Engineer: The target is a group 1 truncated hemoglobin from Bacteroidota, possibly one domain of it. The site mixes oily helical surface with polar side chains and glycine-rich backbone. How does a nanobody cover the first without stranding the others?

The target sequence: MKPLKFIIILLVAVTMANCSKSADNKNSNEKTVEVVEVTQTELSLYDRLGGAEGISLIVDDIIDAHINNPVIGAKFAHLKGNPEQLAVFQQHVKEFLGAGTGGTEKYTGKDIPTAHKGLQTTSTEFISTVDDIMKVLSQHNIDDQTKKDMLYIVYSFKDQIIGG

The starting nanobody: QVQLVESGGGLVQPGGSLRLSCAASRSSLLFSSYGWYRQAPGKERESVASHDLRNITTYADSVKGRFTISRDNAKNTVYLQMNSLKPEDTAVYYCTTKPFLEPRPSWGQGTQVTVSS

This is the structural model for those sequences.
């Protein structure tokens, strides 16, 4: 059985509107060089991905990669030529990733198993989406440790996505 | 820094049910493991239920089949459904979460559960 109308295979499908509040402040400037370096090494995954702007660019490229991916692209075909639907989907994914990695974004959508229910995602499809994600992170010059942290969380979703 | 507030505790008769809630604010629970611990007077704090990032749930033997842990992402809230309560379940119940990159869990202040006639 081939699911031709599925919206999202491996990322969260979100049907609820989002609301974003103002960003929070940082610590005061003017610390010693050593204190500043320690502060930077304690950056959240959100910040290491480039904050809201970096995540936005990364997510746009991931979704584009999925649409053009011959293994999974048919499951995103409904987004081609539908810029309003694409924008809604992009925004929901950005909110999920932003909120989960430590940003102030709000995600009120479905959990991962519910969002993938009925898609019957295969192991091959899952691995192919992970490959897209890792390739995009490399294209954005994301450092090795941040890529490892992203791989860890994405792979942790495997059993919630496959077979639904 | 995630902030956790438990609620739903109280006095209940043996055999009764309670549902504990743990509302999280200031951070999302999306990429976090979570669980419930309890501590009876004069005893060490013990794990009751936990749920990790791989969607694996673990229960203490003393509560298996009676307690169920769950999460509602839209409400950013963790629950503990407690059925068939026994006097030995009397304790302060604490919610805990650990974001996947943080070295230490965060804890709530606890909610009292008393199972007595």
């Amino acid at each position: 059985m081939k699911p031709l109308k599925f919206i999202i295979i491996l990322l969260v499908a979100v049907t609820m509107a989002n609301c974003s509040k103002s960003a929070d402040n940082k610590n005061s400037n003017e610390k010693t060089v050593e204190v500043v370096e320690v502060t930077q090494t304690e950056l959240s995954l959100y910040d290491r991905l480039g904050g809201a702007e970096g995540i936005s660019l990364i997510v746009d490229d991931i979704i584009d990669a999925h649409i053009n991916n011959p293994v999974i692209g048919a499951k995103f075909a409904h987004l081609k030529g539908n810029p309003e639907q694409l924008a809604v989907f992009q925004q929901h994914v950005k909110e999920f990733l932003g909120a989960g990695t430590g940003g102030t974004e709000k995600y009120t959508g479905k959990d991962i198993p519910t969002a993938h229910k009925g898609l019957q995602t295969t192991s091959t499809e899952f691995i192919s989406t992970v490959d897209d994600i890792m390739k995009v992170l490399s294209q954005h010059n994301i450092d090795d440790q941040t890529k490892k942290d992203m791989l860890y969380i994405v792979y942790s979703f495997k059993d919630q996505i496959i077979g639904g | 820094q995630v902030q956790l507030v438990e609620s739903g505790g109280g006095l209940v008769q043996p055999g009764g049910s309670l549902r504990l809630s743990c509302a999280a604010s200031r951070s999302s629970l999306l990429f976090s493991s979570y669980g419930w611990y309890r501590q009876a007077p004069g005893k060490e704090r013990e794990s009751v239920a936990s749920h990790d990032l791989r969607n694996i749930t673990t229960y203490a033997d003393s509560v298996k089949g009676r307690f169920t842990i769950s999460r509602d992402n839209a409400k950013n809230t963790v629950y503990l459904q407690m059925n068939s309560l026994k006097p030995e379940d009397t304790a302060v119940y604490y919610c805990t979460t650990k974001p996947f990159l943080e070295p230490r869990p965060s804890w709530g202040q606890g909610t009292q559960v008393t199972v007595s006639s």

Analyst: Its three binding loops, the CDRs, supply most of the contacts. Every structure and outcome here is a model's prediction, untested by experiment. Numbering is sequential along each chain, with no antibody scheme. Swaps are always in the binder, and the residues they touch are the target's. Each step is compared with the parent, the best design so far.

Engineer: Take leucine 101 to proline, in CDR3. The leucine rests against target Asp149. Is that a predicted upgrade or downgrade?

Analyst: An upgrade, making it the parent. Proline keeps Asp149 and adds Leu45. As the pose shifts, binder Arg54 loses its salt bridge to Asp159, but it and binder Leu53 gain Ser156. Proline's ring may steady the loop.

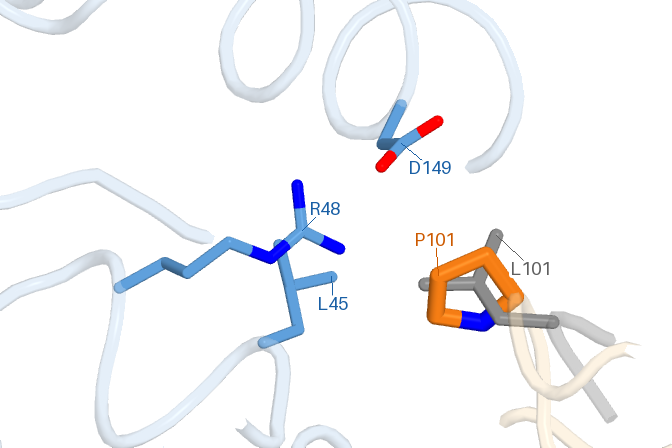
Leucine 101 to proline near Leu45, Arg48 and Asp149, with the old side chain gray, the new orange and target residues blue. In every panel, a dashed line is a polar contact in that particular model; the text follows the consensus of the predictions, so the two can differ.

Engineer: In CDR1, Leu30 lies against target Phe96, Gly100 and Tyr107. What does leucine 30 to arginine do to predicted affinity?

Analyst: Lowers it sharply, and no reliable pose emerges. A charge is probably hard to bury on this nonpolar patch.

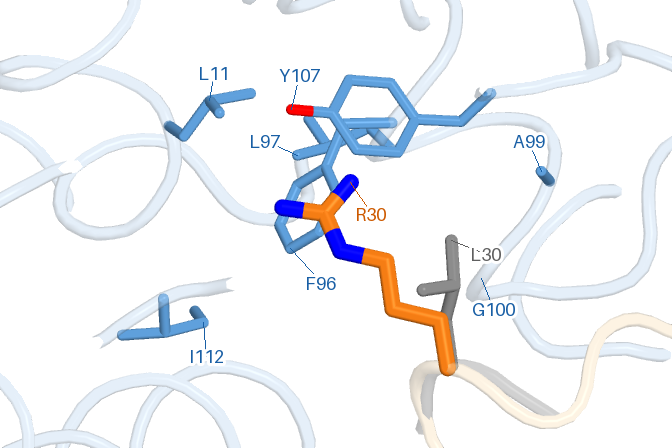
Leucine 30 to arginine, laid onto the parent's pose, near Phe96, Gly100 and Tyr107.

Engineer: From the same contacts, what affinity change is expected for leucine 30 to tryptophan?

Analyst: None to speak of, so the parent stays. Tryptophan keeps Phe96 and Tyr107, reaches Asp111 and hydrogen-bonds to Tyr107's backbone, but leaves Gly100. Gains and losses may cancel.

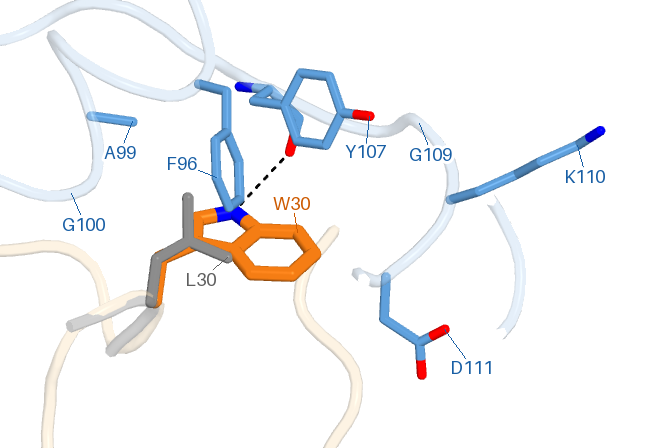
Leucine 30 to tryptophan near Phe96, Tyr107 and Asp111.

Engineer: Now phenylalanine 31 to methionine with proline 101 to leucine. Phe31 touches target Phe96, Gly100, Thr101, Ile153 and Phe157; Pro101 touches Leu45 and Asp149. A predicted upgrade?

Analyst: No, a large downgrade. Methionine keeps those neighbors except Thr101, but the binder docks differently, with Leu101 over by Phe96, Tyr107 and Asp111. Losing either ring could contribute.

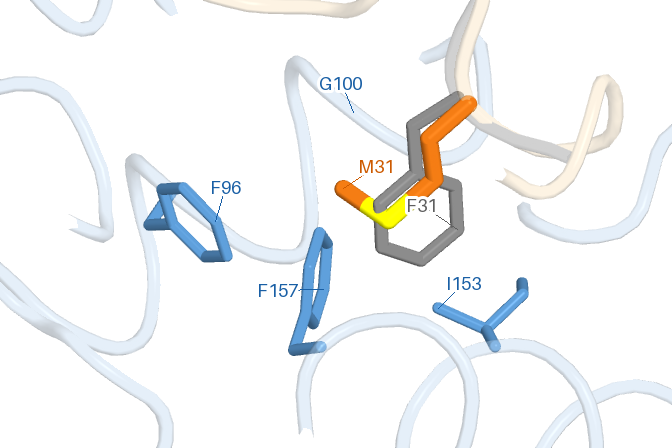
Phenylalanine 31 to methionine, with the parent laid onto the new pose, near Phe96, Ile153 and Phe157.

Engineer: Next, arginine 54 to histidine with proline 101 to lysine. Arg54, in CDR2, touches target Ser156, and Pro101 touches Leu45 and Asp149. Is predicted binding up, down or flat?

Analyst: Down. Histidine hydrogen-bonds to Tyr152 and lysine forms a salt bridge with Asp149, but the Leu45 contact goes, as does binder Leu53's with Ser156. The polar gains apparently don't compensate, though neither swap is isolated.

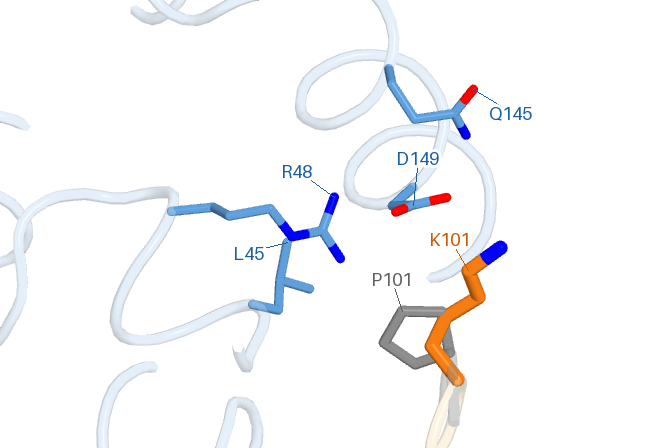
Proline 101 to lysine near Leu45, Arg48 and Asp149.

Engineer: Consider serine 28 to alanine with serine 33 to threonine. Ser28 touches target Ala99; Ser33 has no stable contact. Is the binder predicted to be worse?

Analyst: No, better, and both swaps carry forward. Neither new residue holds the target, but binder Ser27 now meets Ala99 and hydrogen-bonds to its backbone. Binder Leu53 gives up Tyr152 and gains a backbone hydrogen bond to Gln160. The benefit looks indirect, perhaps through CDR1's shape, and could come from either swap.

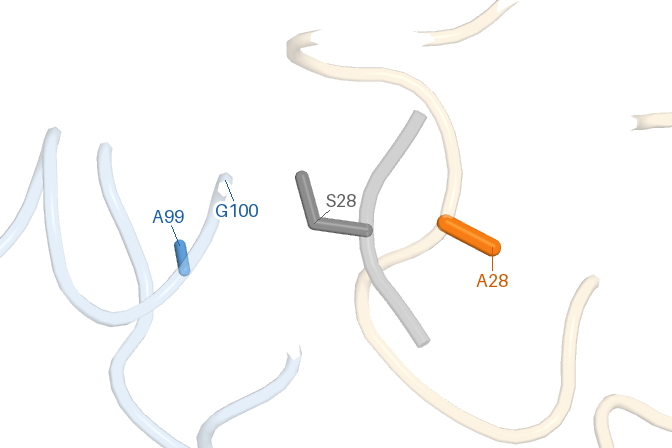
Serine 28 to alanine near Ala99 and Gly100.

Engineer: With Ser27 bonded to target Ala99, is serine 27 to asparagine a modelled upgrade or downgrade?

Analyst: An upgrade, and the new parent. The pose shifts, and asparagine still rests on Ala99 but bonds to the backbone of Gly103 and Glu105 instead. Its longer amide, both donor and acceptor, plausibly suits that exposed loop.

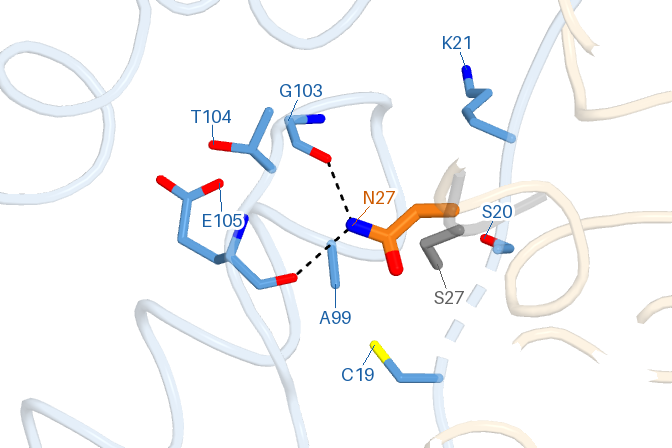
Serine 27 to asparagine, with the parent laid onto the new pose, near Ala99, Gly103 and Glu105.

Engineer: Leu30 now sits on target Phe96, Ala99 and Gly100. What does leucine 30 to alanine do to computed affinity?

Analyst: Lowers it greatly. Alanine loses Phe96 and only grazes the other two. A methyl group seems too small to cover the patch.

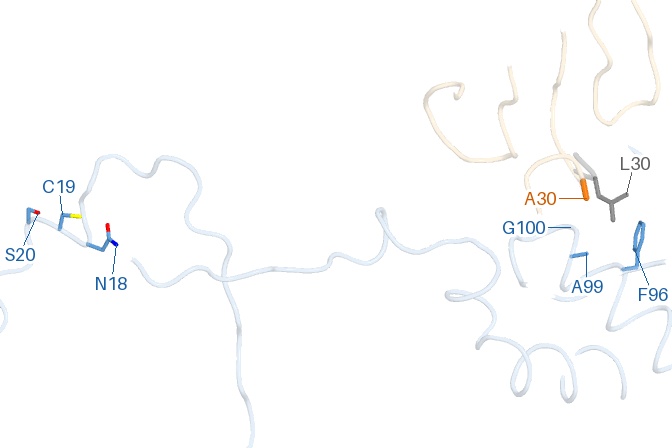
Leucine 30 to alanine near Phe96, Ala99 and Gly100.

Engineer: Phe31 spans target Phe96, Gly100, Thr101, Ile153 and Phe157. What affinity change is expected for phenylalanine 31 to serine?

Analyst: A large decrease. In a different pose, serine hydrogen-bonds to Ser156 and keeps only Phe157 of the old neighbors. A hydroxyl probably cannot replace a ring bridging two helices.

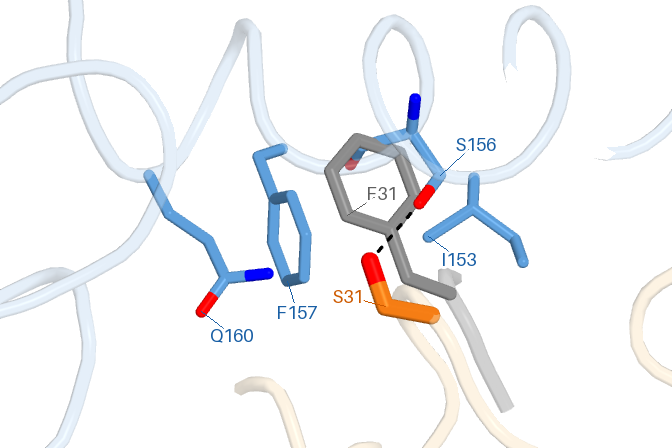
Phenylalanine 31 to serine, with the parent laid onto the new pose, near Ser156 and Phe157.

Engineer: Take leucine 30 to valine with asparagine 55 to serine. Leu30 covers target Phe96, Ala99 and Gly100; Asn55 touches Gln160. A predicted upgrade?

Analyst: No, a downgrade. Both keep their neighbors and serine hydrogen-bonds to Gln160, but binder Leu53 loses its own bond there. That loss or valine's shorter reach could be responsible.

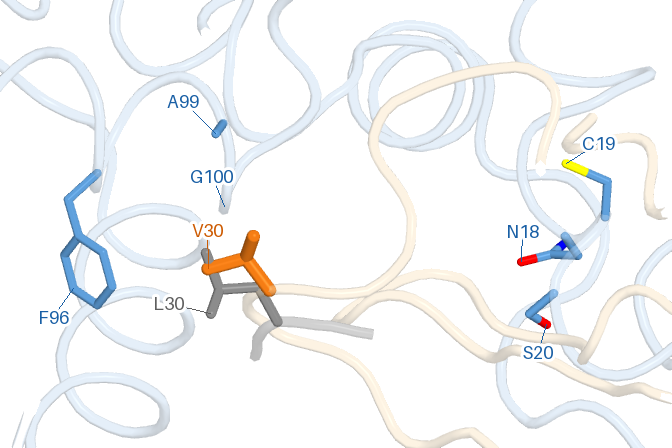
Leucine 30 to valine near Phe96, Ala99 and Gly100.

Engineer: Glu102, in CDR3, has no lasting target contact. With glutamate 102 to glycine, is modelled binding up, down or flat?

Analyst: Down. Glycine makes no contact either, but the pose shifts and binder Leu53 leaves Ser156. Added flexibility beside Pro101 may loosen the loop.

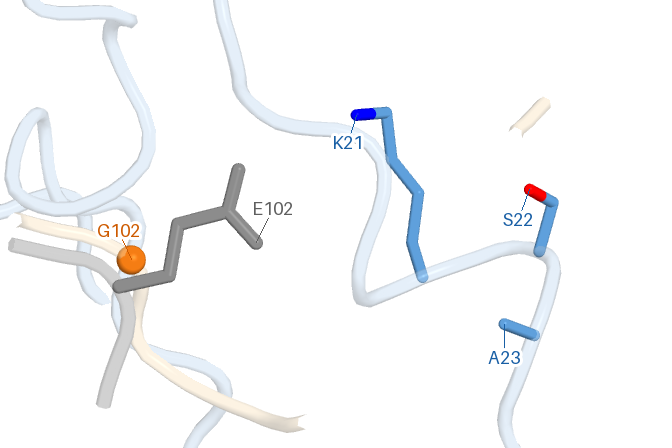
Glutamate 102 to glycine near Lys21, Ser22 and Ala23.

Engineer: Back at Leu30, on target Phe96, Ala99 and Gly100: is the binder predicted to be worse after leucine 30 to phenylalanine?

Analyst: Yes, worse. The ring trades Phe96 for Tyr107 as the pose shifts. Since tryptophan was tolerated in an earlier parent, fit seems a likelier cause than size alone.

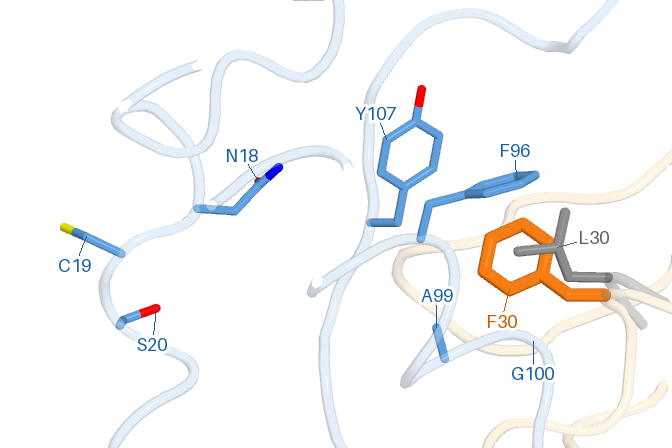
Leucine 30 to phenylalanine near Phe96, Gly100 and Tyr107.

Engineer: Now leucine 29 to phenylalanine with leucine 30 to proline. Leu29 has no steady partner, and Leu30 has those same three. A predicted upgrade or downgrade?

Analyst: A steep downgrade. Phe29 finds no partner, and proline merely brushes Gly100. The uncovered patch recalls the alanine variant, though either swap might distort CDR1.

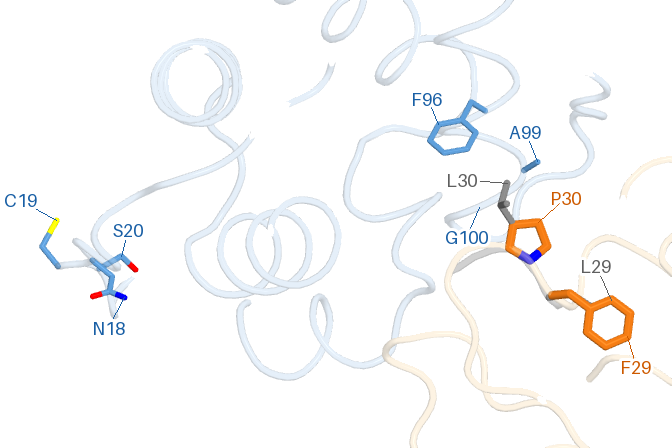
Leucine 30 to proline and leucine 29 to phenylalanine near Phe96, Ala99 and Gly100.

Engineer: Ser32 makes no consistent target contact. What does serine 32 to arginine do to predicted affinity?

Analyst: Lowers it sharply. Arginine hydrogen-bonds to Gly100's backbone, but binder Asn27 loses its bond to Gly103 and binder Leu53 leaves Ser156. Fitting the long side chain probably nudges both loops aside.

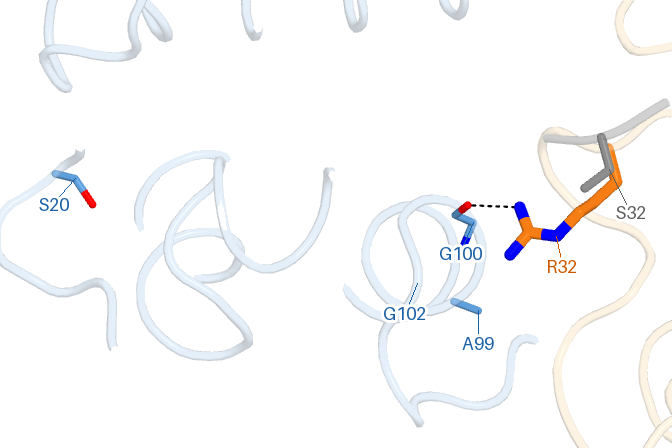
Serine 32 to arginine near Ala99, Gly100 and Gly102.

Engineer: Arg104, in CDR3, also lacks a stable partner. What affinity change is expected for arginine 104 to leucine?

Analyst: Essentially none, so the parent stays. The pose shifts, but leucine also stays clear of the target, which presumably explains the tolerance.

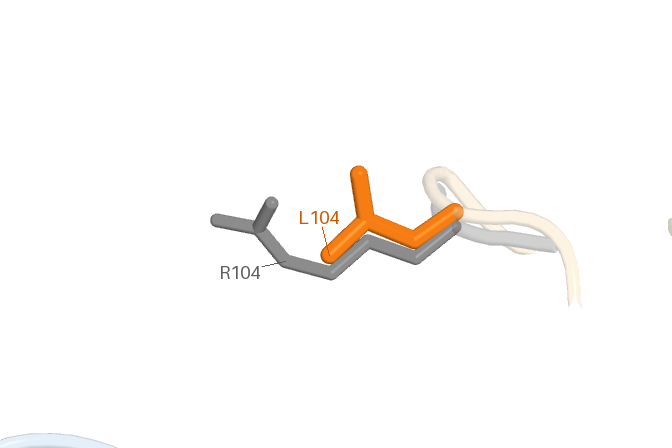
Arginine 104 to leucine, with no target residue near enough to draw.

Engineer: Consider leucine 30 to phenylalanine with leucine 53 to phenylalanine. Leu30 covers target Phe96, Ala99 and Gly100; Leu53 touches Ser156 and bonds through its backbone to Gln160. A predicted upgrade?

Analyst: No, a large downgrade. Both keep their contacts, Phe30 adds Tyr107, and Phe53 adds Tyr152, Ile153 and Phe157. Yet the pose shifts and binder Asn27 loses both hydrogen bonds. Phe30 alone cost less, suggesting that the second ring deepens the loss.

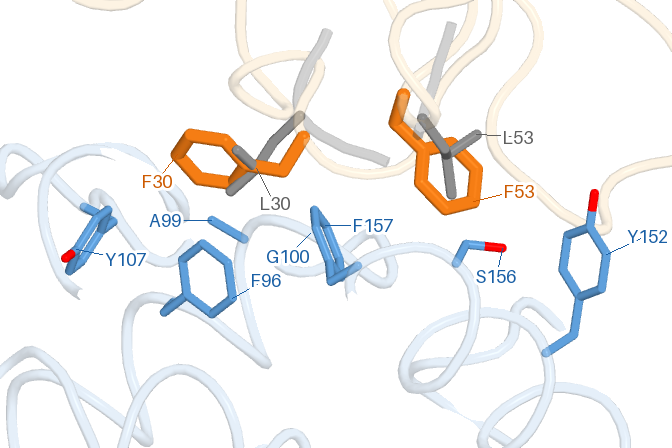
Leucine 30 to phenylalanine and leucine 53 to phenylalanine near Phe96, Tyr107, Tyr152 and Phe157.

Engineer: Pro101 rests on target Leu45 and Asp149. With proline 101 to glutamate, is computed binding up, down or flat?

Analyst: Far down. Glutamate loses both and touches Ser44 instead. Repulsion from Asp149 likely compounds the loss of proline's rigidity.

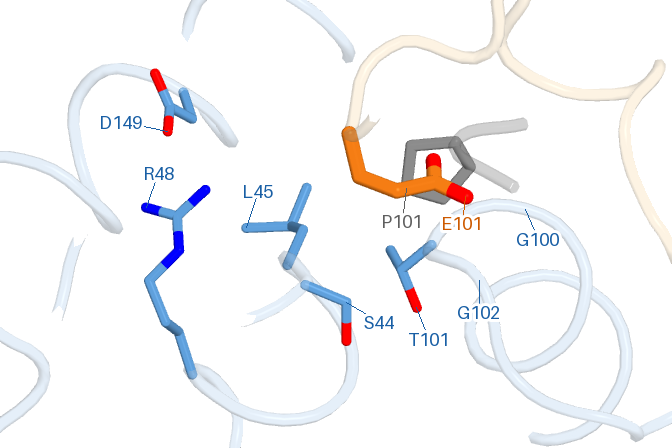
Proline 101 to glutamate near Ser44, Leu45 and Asp149.

Engineer: Take arginine 54 to threonine with phenylalanine 100 to tryptophan. Arg54 touches target Ser156; Phe100 touches Asp149, Tyr152 and Ile153. Is the binder predicted to be worse?

Analyst: Yes, worse. Both keep their neighbors, and tryptophan adds a hydrogen bond to Asp149's backbone. The contacts don't explain the loss or assign it to either swap.

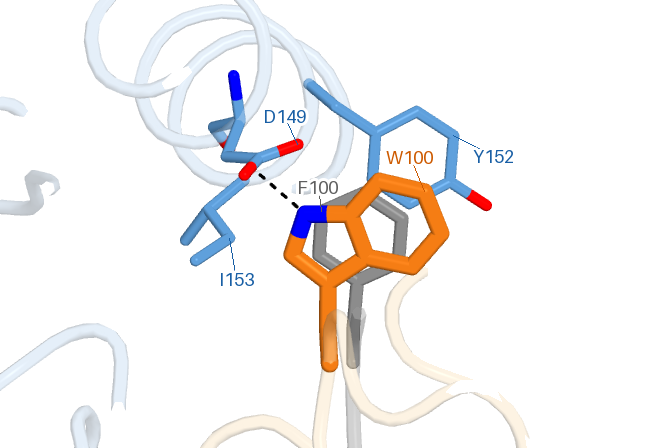
Phenylalanine 100 to tryptophan near Asp149, Tyr152 and Ile153.

Engineer: Which design comes out best overall?

Analyst: The one carrying serine 27 to asparagine, serine 28 to alanine, serine 33 to threonine and leucine 101 to proline. It is predicted to bind far better than the start, with a confidently modelled interface.

Its sequence: QVQLVESGGGLVQPGGSLRLSCAASRNALLFSTYGWYRQAPGKERESVASHDLRNITTYADSVKGRFTISRDNAKNTVYLQMNSLKPEDTAVYYCTTKPFPEPRPSWGQGTQVTVSS

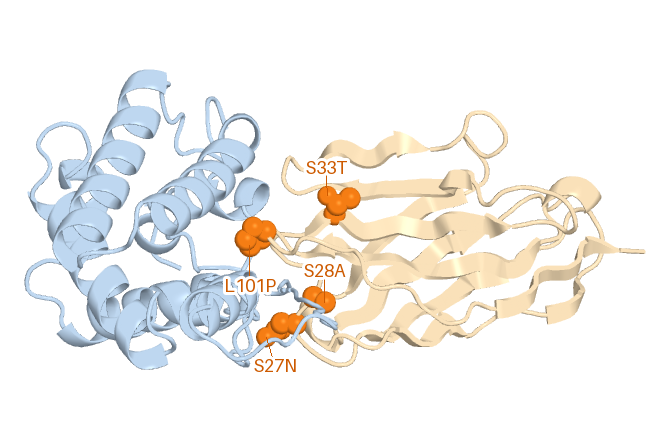
The final complex, with the target pale blue, the binder pale orange and side chains that differ from the start as orange spheres.

Engineer: So what does this target want from a binder?

Analyst: The predictions favor a hydrophobic center in CDR1: Leu30 on target Phe96, Ala99 and Gly100, and Phe31 reaching across to Ile153 and Phe157. Beside it, they favor an amide at binder position 27 for the backbone of target Gly103 and Glu105, with Ala28 and Thr33 supported only as a pair.

In CDR3, they favor a compact, rigid proline at 101 against target Leu45 and Asp149. Binder Phe100 covers Tyr152 and Ile153, while Leu53, Arg54 and Asn55 line Ser156 and Gln160; those four change only in paired swaps, so their needs are less certain.

They disfavor tiny or charged residues at binder position 30, a small polar one at 31, arginine at 32, an acid at 101 and glycine at 102. An extra hydrogen bond or salt bridge is no guarantee of better predicted binding, especially when existing contacts are lost.